Designing a minibinder for a bacterial DUF6036 domain-containing protein

Target sequence: MEHILRAAAAVTNEREFVVVGSQALLAAVPDLPEPLAQSMKLDLYSPSNPEAADLIDGTIGELSPFDGTFGYYAHGVGPETAVLPRDWRSRALVVENENTGGARGICPSPTDLALSKLAAGRDKDLRFVEAMVQLGLVSKGAMEALLCELEEEPRRLVRPRLDRMVESAPSRPFNP

Starting binder: SERHEERLIAFLEFALEFLRQLLEQALRSGKGDKNDKKYRKYIQKILKKIAKVERLLDRVERRRRQ

Every structure and every change in binding described here is a computed prediction, not a measurement.

Can we order the binder with L8M and F14I without worrying about losing binding? No, binding is predicted to drop. On the binder's first helix, M8 still rests against target L55, but I14 only grazes target P65, which F14 lay against. Binder A15 loses that proline too. An aromatic face may suit the proline ring better, though the two mutations cannot be separated.

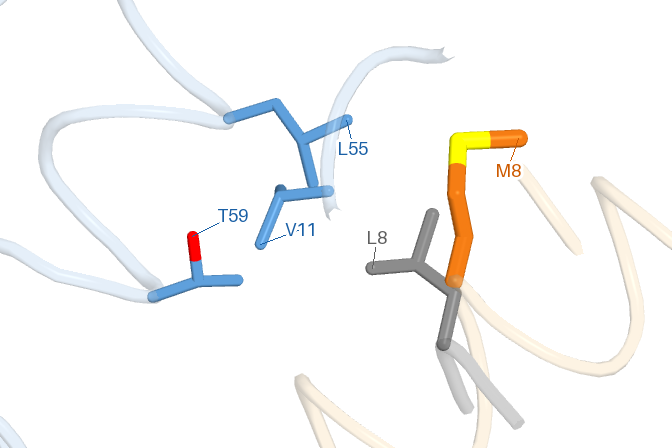
Binder L8M near target V11, L55 and T59, with the old side chain gray, the new one orange and target residues blue. Here and below, any dashes link polar atoms that lie close in one sampled model; the text counts only contacts that most of the models share.

Is the L19E and L56A candidate worth synthesizing if our goal is higher predicted affinity? No, it is expected to bind far worse, and no reliable complex emerges. Binder L19 lay against target L63, and L56, on the second helix, against target D54 and L55. Putting a charge beside a leucine and trimming a hydrophobic contact could each be costly.

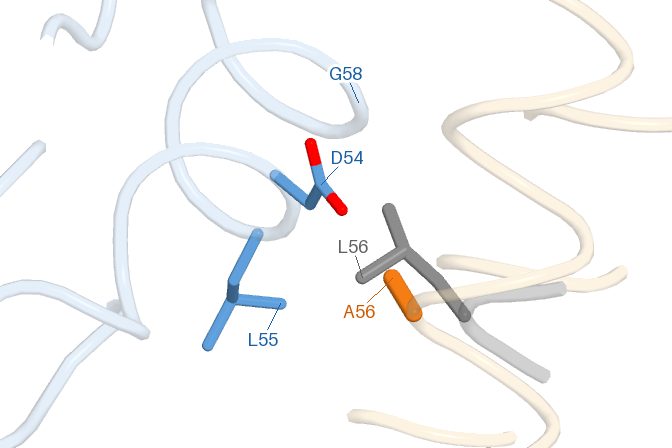
Binder L56A near target D54, L55 and G58.

We need a binder at least as good as the running best, so do L19F and K49R clear that bar? No, predicted binding falls far short. F19 reaches target S64 as well as L63, while R49 adds a salt bridge to target D57 and hydrogen bonds to the backbone of D57 and E62. But binder L12, A15 and F18 lose their hold on target T59, P65 and L63, respectively. The bulkier residues may unseat the first helix.

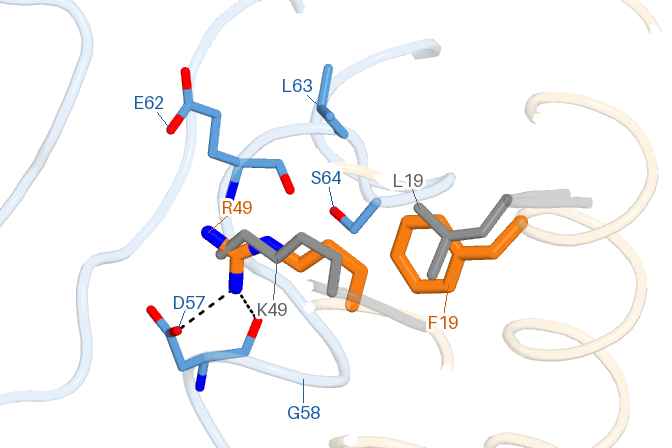
Binder K49R and L19F near target D57, G58, E62, L63 and S64.

Plainly, do Y39W and R59A help or harm binding? Neither, really, by prediction. Binder position 39 has no lasting contact with the target as either residue, and R59 only brushed target D54, so there seems little to lose. The starting design remains the running best.

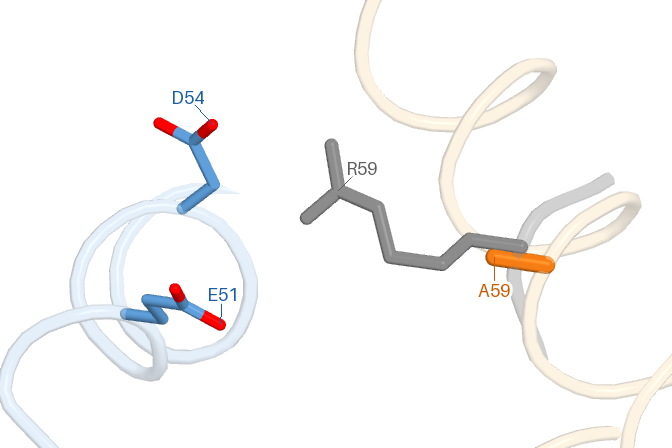
Binder R59A near target E51 and D54.

What is the expected outcome of K45S and K52R? Much diminished binding, the model predicts. Binder K45 lay along target E62 and L63 and formed a salt bridge with E62; serine is too short to do more than graze L63. R52 preserves the salt bridges to target D54 and D57, so suspicion falls mainly on the loss of K45.

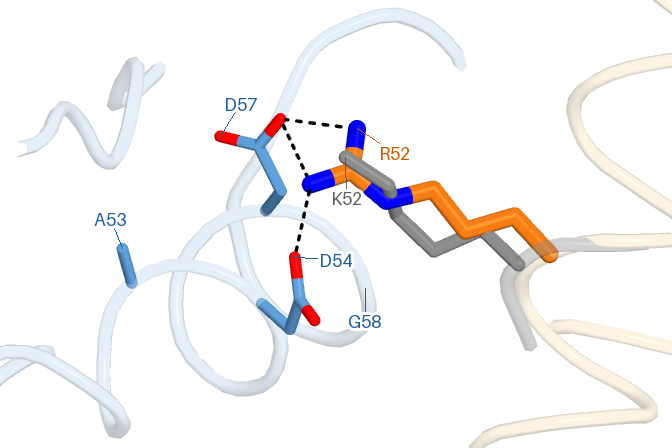
Binder K52R near target A53, D54, D57 and G58.

How do F11L and K49A look for binding? Very poor: predicted binding deteriorates sharply, with no dependable placement on the target. Binder F11 sat against target T59, and K49 against target E62. Alanine removes both reach and positive charge beside an acidic loop, a plausible cause, though the leucine may contribute.

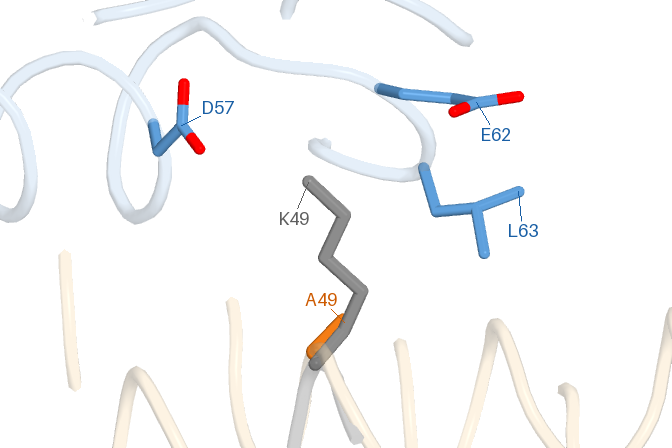
Binder K49A near target D57, E62 and L63, with the candidate laid onto the earlier design's pose.

Can we order L12W and K49E without fear of losing binding? No, it is expected to drop steeply, and again the prediction settles on no convincing complex. Tryptophan may be too large where binder L12 met target T59, and glutamate at binder position 49 could be repelled by target D57 and E62.

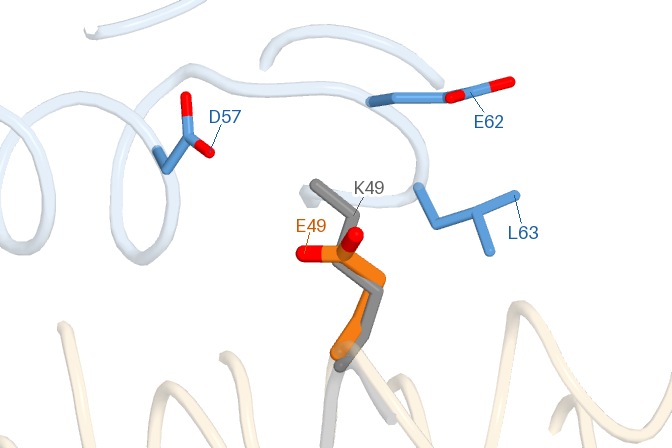
Binder K49E near target D57, E62 and L63, with the candidate laid onto the earlier design's pose.

Would L19A with Y42R be worth making if we want higher predicted affinity? Yes, it is predicted to bind better. A19 gives up the contact with target L63, and R42 merely skims that residue, as Y42 did, so their own contacts do not explain the gain. Binder K49, however, trades its packing on target E62 for contact with G58 and hydrogen bonds to the backbone of D57 and E62. A smaller residue at 19 may let the loop settle differently. Both mutations carry forward into the new running best.

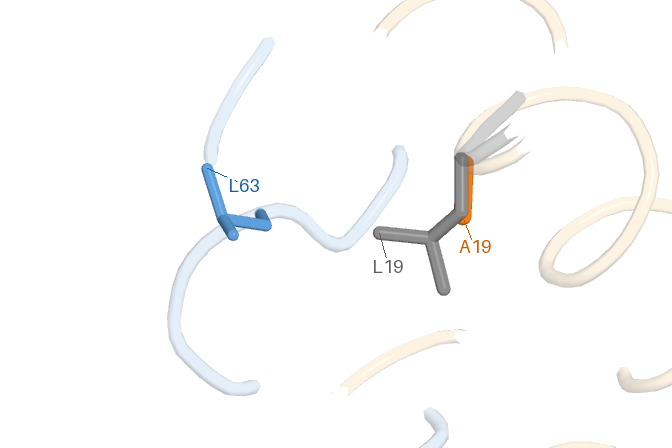
Binder L19A near target L63.

Does a candidate with L12M and F18L at least match that running best? No, it is predicted to fall well short. M12 makes only glancing contact with target L55 and T59. Binder F18 spanned target L63, S64 and P65, whereas leucine reaches only the proline. Both mutations thin out the first helix's packing.

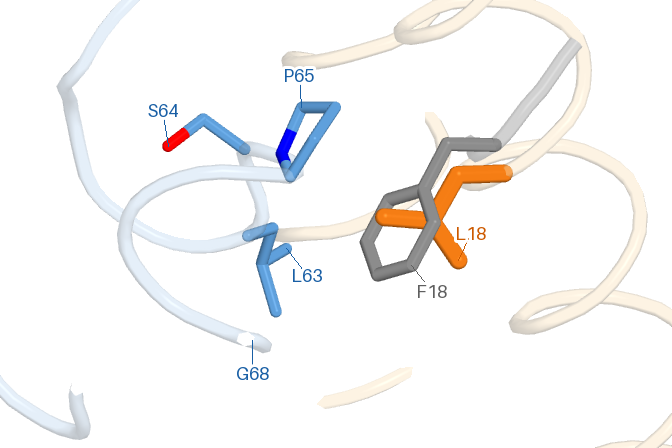
Binder F18L near target L63, S64, P65 and G68.

Do L12F and K45Q help or harm? They harm predicted binding. F12 covers target L55 as well as T59, and Q45 still touches target L63, but the salt bridge to target E62 becomes a neutral hydrogen bond. Binder K49 also slips off target G58. The wider contact at 12 may not repay the lost charge pair, or may itself crowd the site.

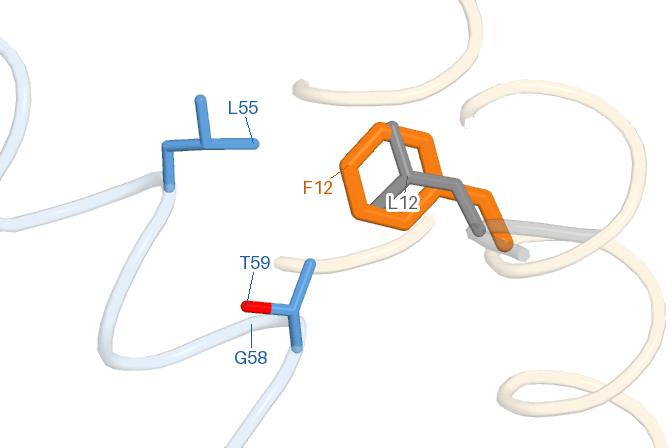
Binder L12F near target L55, G58 and T59.

What should we expect from H4V and I46M? The prediction is weaker binding. Binder H4 hydrogen-bonded to the backbone of target V11 and nestled against V11 and N13. Valine is shorter, has no side-chain donor and keeps none of this. Binder position 46 hardly meets target L63 before or after, making the histidine the likelier loss.

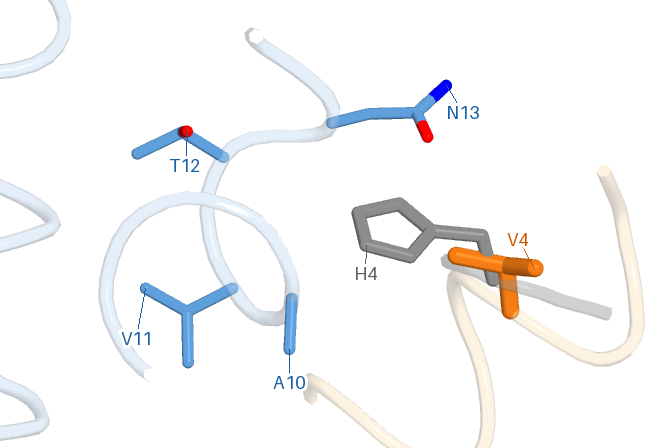
Binder H4V near target A10, V11, T12 and N13.

How does binding look with F18M and K45H? Poor, with a large predicted decline. Like leucine before it, M18 holds target P65 but lets go of L63 and S64. H45 still lies against target E62 and L63 and hydrogen-bonds to E62, but is mostly uncharged and forms no salt bridge. Either loss could matter.

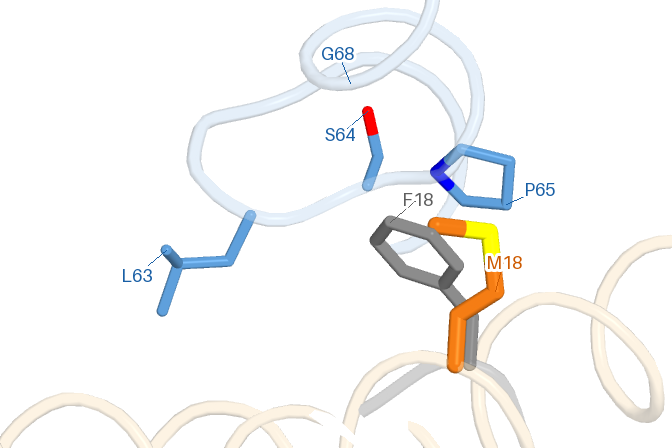
Binder F18M near target L63, S64, P65 and G68.

Can we order A15S and K49R and count on keeping binding? No, it is expected to weaken. S15 stays against target P65 but brings a hydroxyl to a nonpolar contact. R49 hydrogen-bonds to the backbone of target G58 and L63 as well as D57 and E62, while losing its packing on G58. The contacts give no clear cause, but extra hydrogen bonds evidently do not guarantee a better prediction.

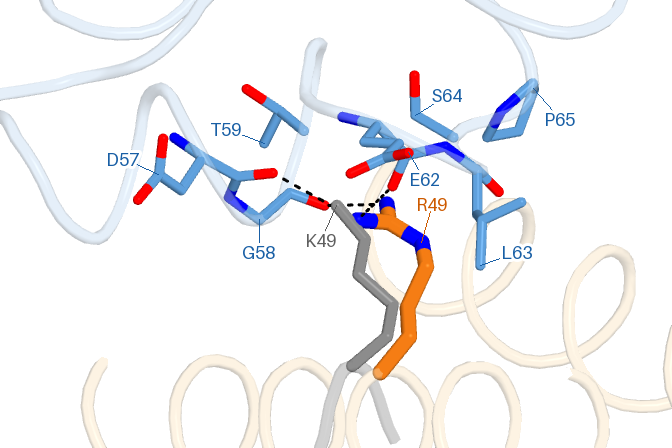
Binder K49R near target D57, G58, T59, E62, L63, S64 and P65.

Is the F11I and K52Q candidate worth synthesizing? Yes, its predicted binding is tighter. I11 keeps the contact with target T59, and binder L8 now also reaches target V11, perhaps because a ring has moved out of the way. Q52 replaces the salt bridges to target D54 and D57 with hydrogen bonds, so a charge appears unnecessary here. Binder K49 loses some packing, on target G58 and S64. Neither mutation can take sole credit, and both join the running best.

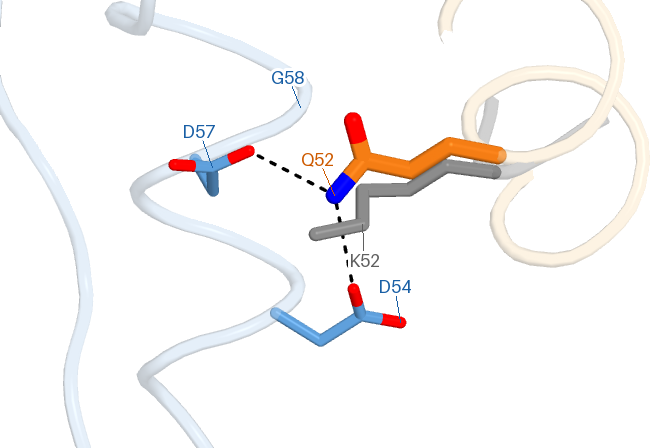
Binder K52Q near target D54, D57 and G58.

Do H4N and L12Y keep us at least level with the running best? No, expected binding is far lower. N4 hydrogen-bonds to target N13 but abandons target V11, which binder L8 also loses. Y12 spreads across target L55 and T59, as phenylalanine did. Losing the hold on V11 may matter, as may the bulky, polar ring at 12.

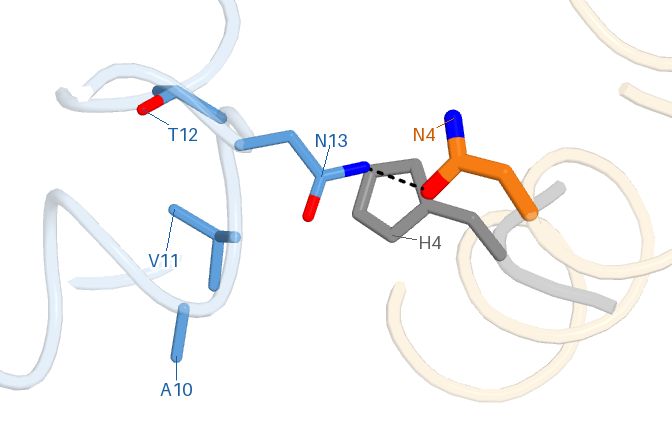
Binder H4N near target A10, V11, T12 and N13.

Put simply, do L12H and F18Y help or harm? They are predicted to do considerable harm. H12 still meets target T59, and Y18 still spans target L63, S64 and P65, so lost contacts are not the explanation. Both bring polar groups into previously nonpolar packing, where shedding water may cost more than it returns.

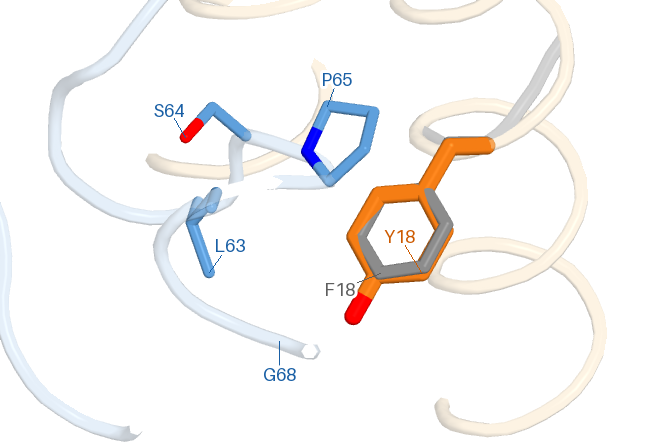
Binder F18Y near target L63, S64, P65 and G68.

The best design overall carries F11I, L19A, Y42R and K52Q. It is predicted to bind better than the start, with a confidently modelled interface.

Final binder: SERHEERLIAILEFALEFARQLLEQALRSGKGDKNDKKYRKRIQKILKKIAQVERLLDRVERRRRQ

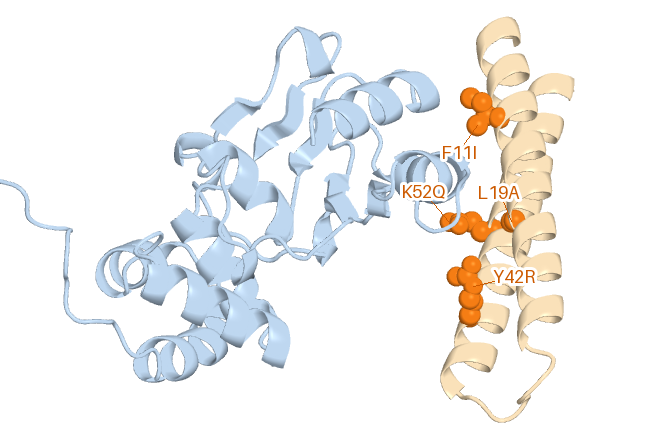
The whole final complex, with the target pale blue, the binder pale orange and side chains that differ from the start as orange spheres.

So what does this target want? Since mutations came in pairs, each preference is an inference. On the binder's first helix, the predictions favor histidine at 4 for the backbone of target V11, then a nonpolar face: L8 against target V11 and L55, I11 and L12 against T59, F14 and A15 against P65, F18 across L63 to P65, and L22 against L63. Position 19 can be small.

On the second helix, they favor lysine at 45 for a salt bridge to target E62, and lysine at 49 for target D57 and the loop's backbone. Neutral glutamine at 52 serves target D54 and D57, with binder L56 against D54 and L55. Binder R59 also pairs with D54 in the final model, though it seemed dispensable earlier.

The predictions argue against rings or methionine at binder position 12, bulk or negative charge at 19, polar groups on the nonpolar face, and giving up H4, F18, K45 or K49.